The starting design is a nanobody set against a LuxR family transcriptional regulator from Nocardiaceae, with all three of its binding loops (CDRs) touching the target.

Target sequence: MTTTTRRRPDQDGSATVRTDGHTDSTTYQRPSLTVREIEVLISWFRCDSKPAVAASMFLSLGTVNTHLTRIRQKYAAVGRPAPTKASLVARALQDGLIDIDEL

Starting nanobody: QVQLQESGGGLVQAGGSLRLSCTASGRTSSIKRMGWFRQAPGKDREFVAAIIVRVGVSDNAGSVKGRFTISRDNAKNTVYLQMNSLKPEDTAVYYCAAKGDIPGGSRDEYTYWGQGTQVTVSS

Numbering runs sequentially along each chain, without an antibody scheme. In the binder's CDR1, Lys32 and Arg33 form salt bridges with target Glu102 and Glu39. CDR2 covers the target's helical Val35 and Ile38 and reaches its loop at Gly96, Leu97 and Asp99. CDR3 meets target Ile42, Arg46 and Phe58.

All structures and changes in binding here come from a computer model's assessment of predicted interfaces, and none is measured. Each trial edits the baseline, meaning the best design so far.

Trial 1. What happens with lysine in place of Arg33, isoleucine in place of Val55, phenylalanine in place of Asp101 and leucine in place of Gly104? On the target, the old residues respectively pair with Glu39, touch Leu97, pair with Arg46 and graze Ser56.

Result: Predicted affinity is about the same, and the baseline stays. Lys33 keeps the salt bridge and Ile55 the nonpolar contact. Phe101 trades its charge pair for packing against target Ile42, Arg46 and Glu102, while Leu104 reaches target Cys47. The binder shifts and forms salt bridges elsewhere, so gains may offset losses.

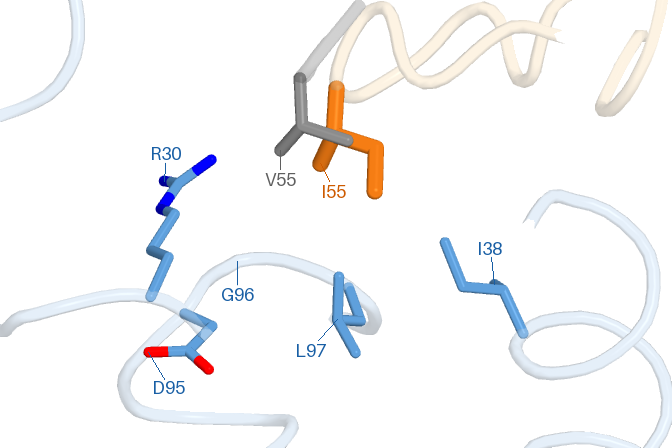
Isoleucine (new side chain, orange) in place of Val55 (old, gray), with target residues including Ile38 and Leu97 in blue. Here and below, any dashes link polar atoms that lie close in one sampled model; the description keeps to bonds found in a majority of the models.

Trial 2. What about tyrosine in place of Arg33, tryptophan in place of Val53, serine in place of Val57 and glutamine in place of Glu109? Arg33 pairs with target Glu39, and Val57 rests on target Thr34, Val35 and Ile38. The other two make no lasting contact.

Result: This variant is less likely to bind, by the model, and is dropped. It cannot be placed reliably on the target, so there are no contacts to explain why.

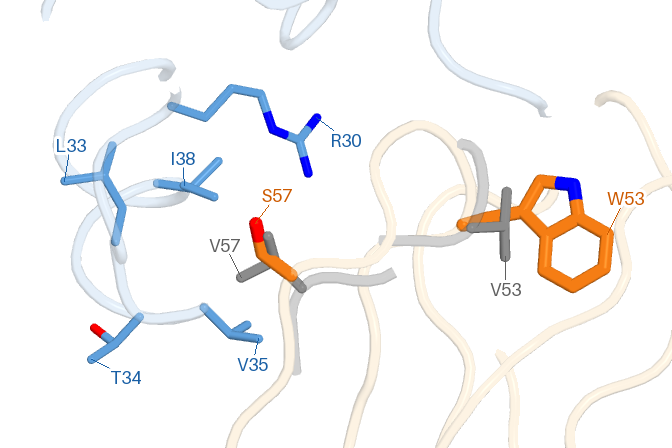
Serine in place of Val57 and tryptophan in place of Val53, with target Thr34, Val35 and Ile38.

Trial 3. How does leucine in place of Pro103 fare? This CDR3 proline lies against target Ile42.

Result: The predicted effect is positive, and Leu103 enters the baseline. The binder shifts, and the leucine touches Glu39, Ile42, Ser43 and Arg46 along the target helix. Its longer nonpolar side chain probably covers this surface more fully than the compact proline ring.

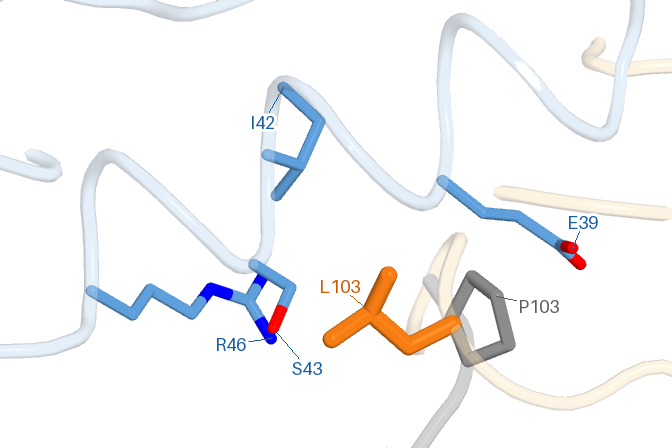
Leucine in place of Pro103 by target Glu39, Ile42, Ser43 and Arg46, with the old binder overlaid on the new pose.

Trial 4. What follows from alanine in place of Arg33 and threonine in place of Val57? The arginine pairs with target Glu39, and the valine covers target Thr34, Val35 and Ile38.

Result: Predicted affinity is much lower, so neither edit is kept. Thr57 preserves the valine's contacts, but Ala33 has no stable partner, the binder moves, and Leu103 leaves target Glu39. The missing salt bridge is the likelier cause, though the edits are not tested separately.

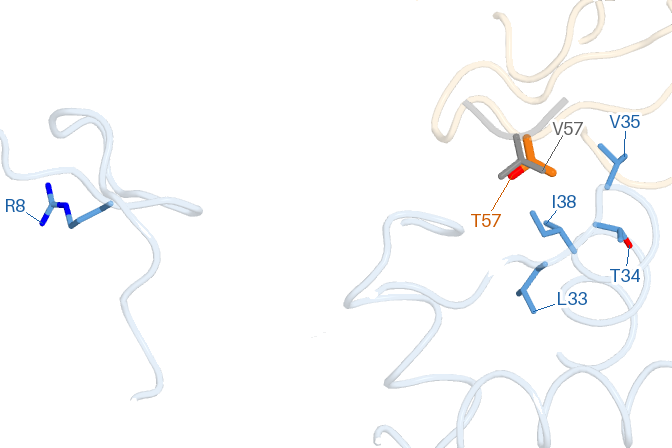
Threonine in place of Val57, beside target Thr34, Val35 and Ile38.

Trial 5. What does tyrosine in place of Leu103 do? The leucine spans target Glu39, Ile42, Ser43 and Arg46.

Result: The variant is expected to be a weaker binder, and leucine stays. Tyr103 touches target Glu39 and hydrogen-bonds to Ser43 but gives up Ile42 and Arg46. The binder's Asp101 also loses its salt bridge. Despite new contacts from neighbouring residues, the bulky ring seems to fit this helix less well.

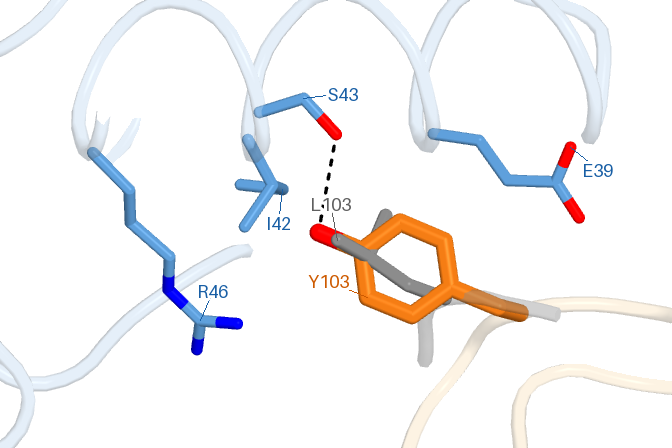
Tyrosine in place of Leu103, with target Glu39, Ile42, Ser43 and Arg46.

Trial 6. What comes of glutamate in place of Gly105, a CDR3 residue that only brushes target Glu39?

Result: The predicted effect is roughly neutral, leaving the baseline unchanged. Glu105 brings a negative charge near the target's Glu39, which could repel it. The contacts do not explain why this is tolerated.

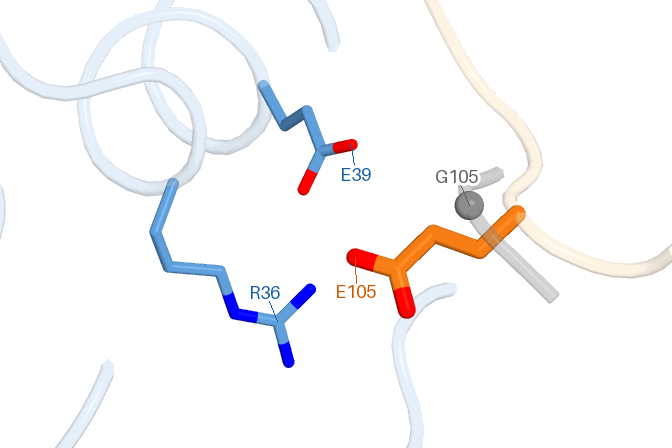
Glutamate in place of Gly105, near target Arg36 and Glu39.

Trial 7. How about aspartate in place of Gly100 and arginine in place of Ser106? In the current baseline, neither CDR3 residue touches the target consistently.

Result: Predicted affinity is higher, and both edits are carried forward. Asp100 has no lasting target contact, and Arg106 only skims target Phe58. An effect on loop shape is possible, but the contacts offer no clear reason, and neither edit can take the credit alone.

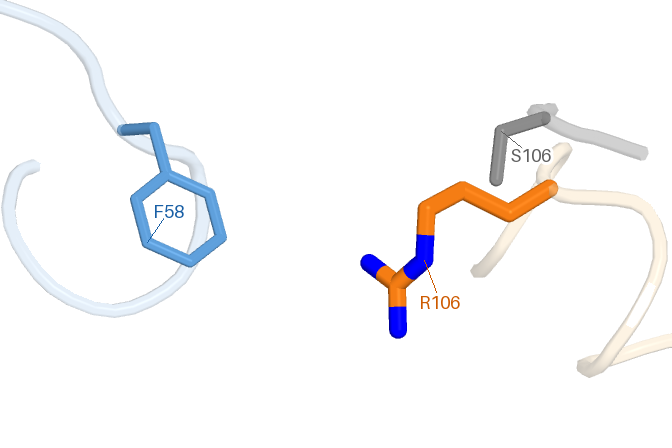
Arginine in place of Ser106, with target Phe58.

Trial 8. What is the effect of glutamate in place of Arg33 and tyrosine in place of Val55? Arg33 bridges to target Glu39, and Val55 leans on target Leu97.

Result: By the model, this design is far less likely to bind, and it is set aside. Glu33 now sits close to the like charge of target Glu39, and binder Lys32 loses its salt bridge. Tyr55 hydrogen-bonds to the target backbone at Gly96, Leu97 and Ile98, and binder Lys99 pairs with Glu39. Turning attraction into repulsion at position 33 plausibly outweighs such gains.

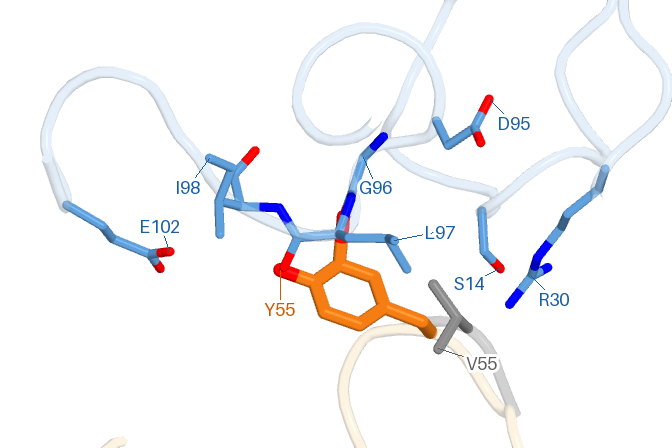
Tyrosine in place of Val55, by target Gly96, Leu97 and Ile98.

Trial 9. What happens with arginine in place of Lys32 and phenylalanine in place of Asp101? The old residues form salt bridges with target Glu102 and Arg46, respectively.

Result: The predicted effect is negative, and the baseline holds. Arg32 pairs with both Asp99 and Glu102 on the target. Phe101 lies against target Arg46 without balancing its charge, and binder Leu103 loses contact with that arginine. The losses around Arg46 may cost more than the added bridge returns.

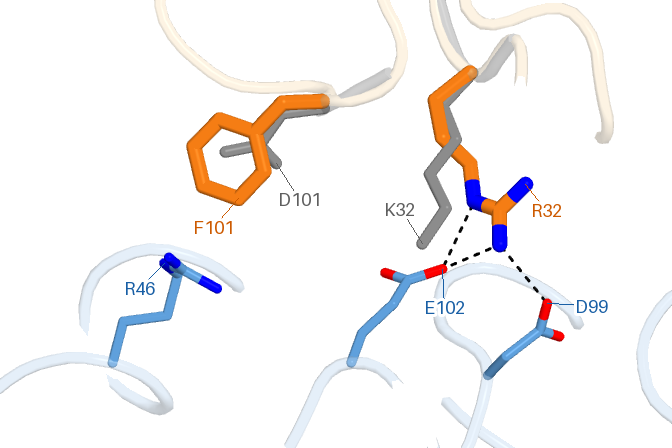
Arginine in place of Lys32 and phenylalanine in place of Asp101, with target Arg46, Asp99 and Glu102 and the old binder overlaid on the new pose.

Trial 10. How do isoleucine in place of Val57 and valine in place of Asp59 fare? Both CDR2 residues touch target Val35, and Val57 also meets target Thr34 and Ile38.

Result: A weaker binder is expected, so the edits are dropped. Val59 still touches target Val35, but Ile57 retains only Ile38. The larger side chain may fit poorly, or the aspartate's polarity may be missed.

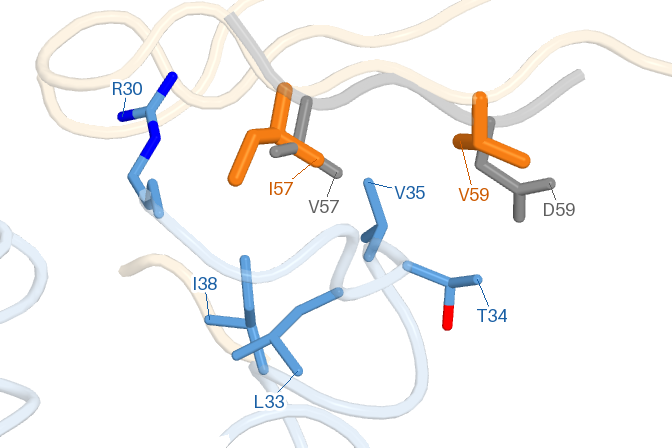
Isoleucine in place of Val57 and valine in place of Asp59, with target Thr34, Val35 and Ile38.

Trial 11. What about threonine in place of Val57, tryptophan in place of Ser58, proline in place of Leu103 and histidine in place of Arg106? Val57 covers target Thr34, Val35 and Ile38, while Leu103 spans target Glu39, Ile42, Ser43 and Arg46. Ser58 and Arg106 graze target Val35 and Phe58, respectively.

Result: This design is more likely to bind, by the model, and becomes the baseline. Thr57 keeps the valine's contacts, Trp58 only brushes target Val35, and His106 has no regular partner. The restored Pro103 touches target Glu39 and Ile42. Nearby, binder Ile102 regains Ile42 and the backbone of Gly104 hydrogen-bonds to Glu39, although Arg54 loses its hydrogen bond to the target's Gly96 backbone. CDR3 may sit better in this combination, but no single edit can be credited.

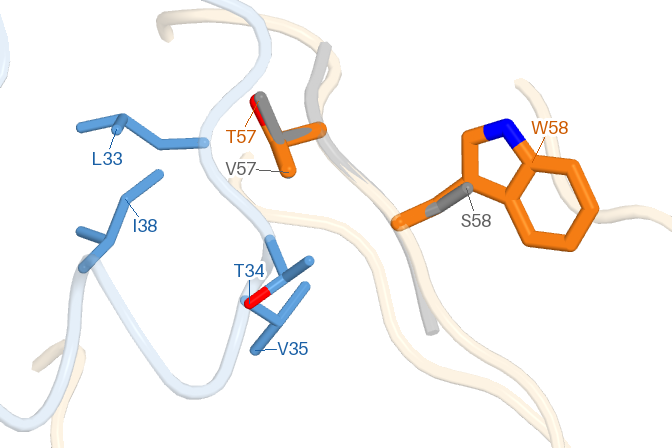
Threonine in place of Val57 and tryptophan in place of Ser58, with target Thr34, Val35 and Ile38.

Trial 12. What follows from tyrosine in place of Arg33, methionine in place of Asp59, valine in place of Ile102 and glutamine in place of Gly104? Arg33 and the Gly104 backbone both engage target Glu39, while Asp59 touches target Val35 and Ile102 touches target Ile42.

Result: The predicted effect is strongly negative, and nothing is kept. The model finds no dependable placement. Disturbing both polar partners of Glu39 is a possible cause, but remains a guess.

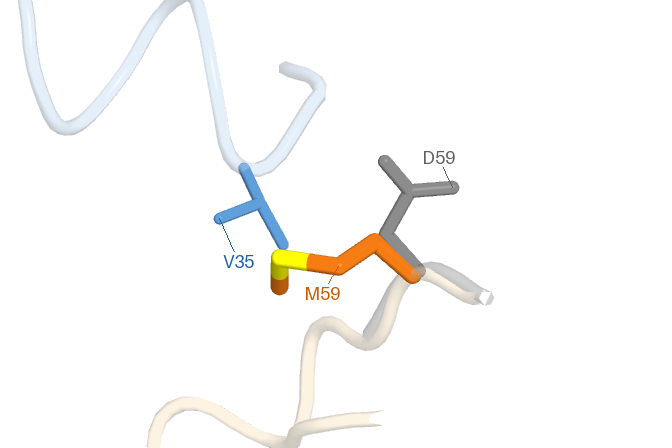
Methionine in place of Asp59 near target Val35, with the variant overlaid on the baseline's pose.

Trial 13. What comes of tyrosine in place of Arg33, lysine in place of Arg54, and leucine in place of both Ile102 and Pro103? Arg33 pairs with target Glu39, and Arg54 pairs with target Asp99 while touching Gly96. Both CDR3 residues meet target Ile42, and the proline also meets Glu39.

Result: Predicted affinity is far lower, and the baseline stands. Tyr33 hydrogen-bonds to target Glu39, Lys54 bridges to target Asp99 and Glu102, and Leu102 keeps its contact. In the shifted pose, however, Leu103 merely skims target Ser56 and Gly104 loses its hydrogen bond. The lost charge pair and the displaced CDR3 could both contribute.

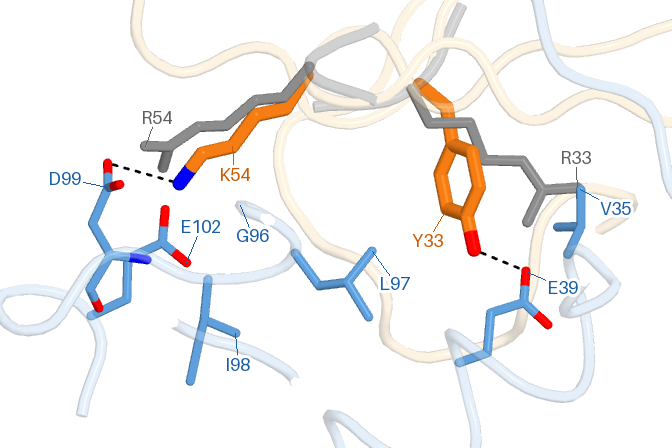
Lysine in place of Arg54 and tyrosine in place of Arg33, with target Glu39, Asp99 and Glu102 and the old binder overlaid on the new pose.

Trial 14. What does tyrosine in place of Arg33 do alone? The arginine's partner is again target Glu39.

Result: The variant is expected to be a much weaker binder, and arginine stays. Tyr33 offers Glu39 a hydrogen bond but no opposite charge. The binder shifts, its Gly104 loses hold of Glu39, and its Arg107 approaches the like charge of target Arg36. This single edit suggests that a neutral hydrogen bond cannot replace the salt bridge here.

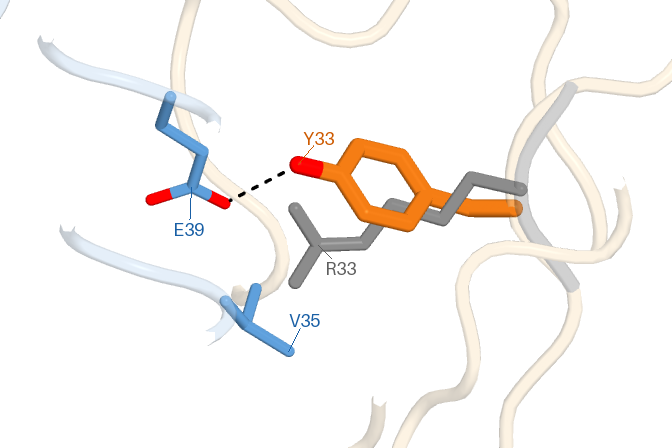
Tyrosine in place of Arg33, beside target Val35 and Glu39.

Trial 15. How about glycine in place of Asp59 and asparagine in place of Asp101? Asp59 rests against target Val35, and Asp101 pairs with target Arg46.

Result: Binding is much less likely, by the model, and both edits are discarded. The pose changes, and each new residue only grazes the former partner. Glycine removes a side chain, while asparagine keeps the shape but removes the charge, so either loss could matter.

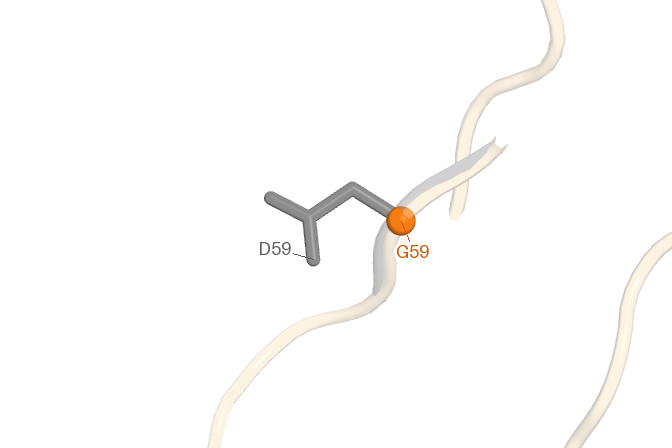
Glycine in place of Asp59, with the old binder overlaid on the new pose and no target residue near enough to draw.

Trial 16. What happens with aspartate in place of Lys32, lysine in place of Arg33, phenylalanine in place of Trp58 and aspartate in place of Gly105? The first two pair with target Glu102 and Glu39, and the others lightly touch target Val35 and Glu39.

Result: Predicted affinity is sharply lower, and the baseline remains. No reliable pose emerges to show why. Since Lys33 and an acidic residue at 105 each appeared in neutral trials, the reversed charge at 32, facing target Glu102, is the leading suspect.

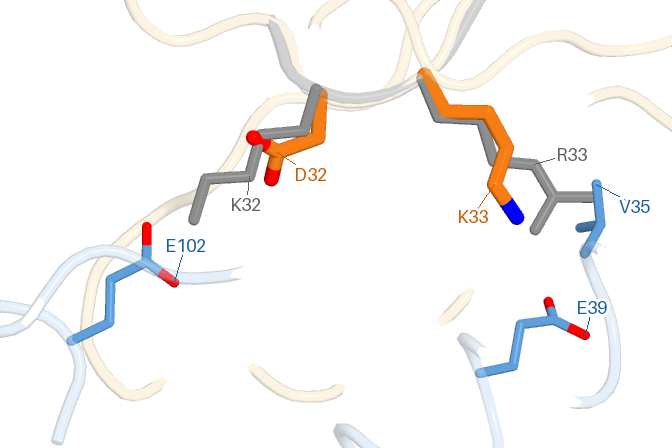
Lysine in place of Arg33 and aspartate in place of Lys32, with target Glu39 and Glu102 and the variant overlaid on the baseline's pose.

The best design overall comes from trial 11: QVQLQESGGGLVQAGGSLRLSCTASGRTSSIKRMGWFRQAPGKDREFVAAIIVRVGTWDNAGSVKGRFTISRDNAKNTVYLQMNSLKPEDTAVYYCAAKDDIPGGHRDEYTYWGQGTQVTVSS

It differs from the start by Thr57, Trp58, Asp100 and His106. Its interface is modelled with confidence, and it is expected to be a much stronger binder than the starting design.

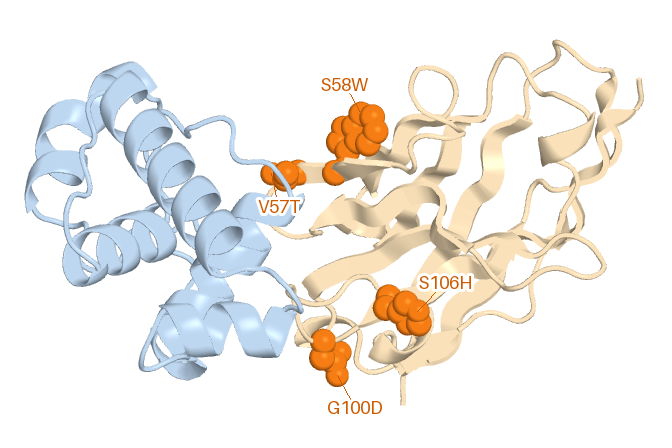
The final complex, with the target pale blue, the binder pale orange and side chains that differ from the start as orange spheres.

Against this target, the predictions favor matched charges around a nonpolar patch. The clearest need is a positive side chain at binder position 33 facing target Glu39, with arginine best supported. Binder Lys32 and Arg54 complement target Glu102 and Asp99, and Asp101 complements target Arg46, though the evidence for these comes from combined edits.

For packing, the predictions favor binder Ile52, Val55, a compact threonine or valine at 57, and Asp59 over target Val35, Ile38 and Leu97. In CDR3, Ile102 and either proline or leucine at 103, depending on the surrounding edits, cover target Ile42, while the Gly104 backbone bonds to Glu39. Trp58, Asp100 and His106 belong to favorable combinations but have no clear contact role. The predictions argue against a neutral or acidic residue at 33 and tyrosine at 103, and less certainly against an acid at 32, isoleucine at 57, or giving up the aspartates at 59 and 101.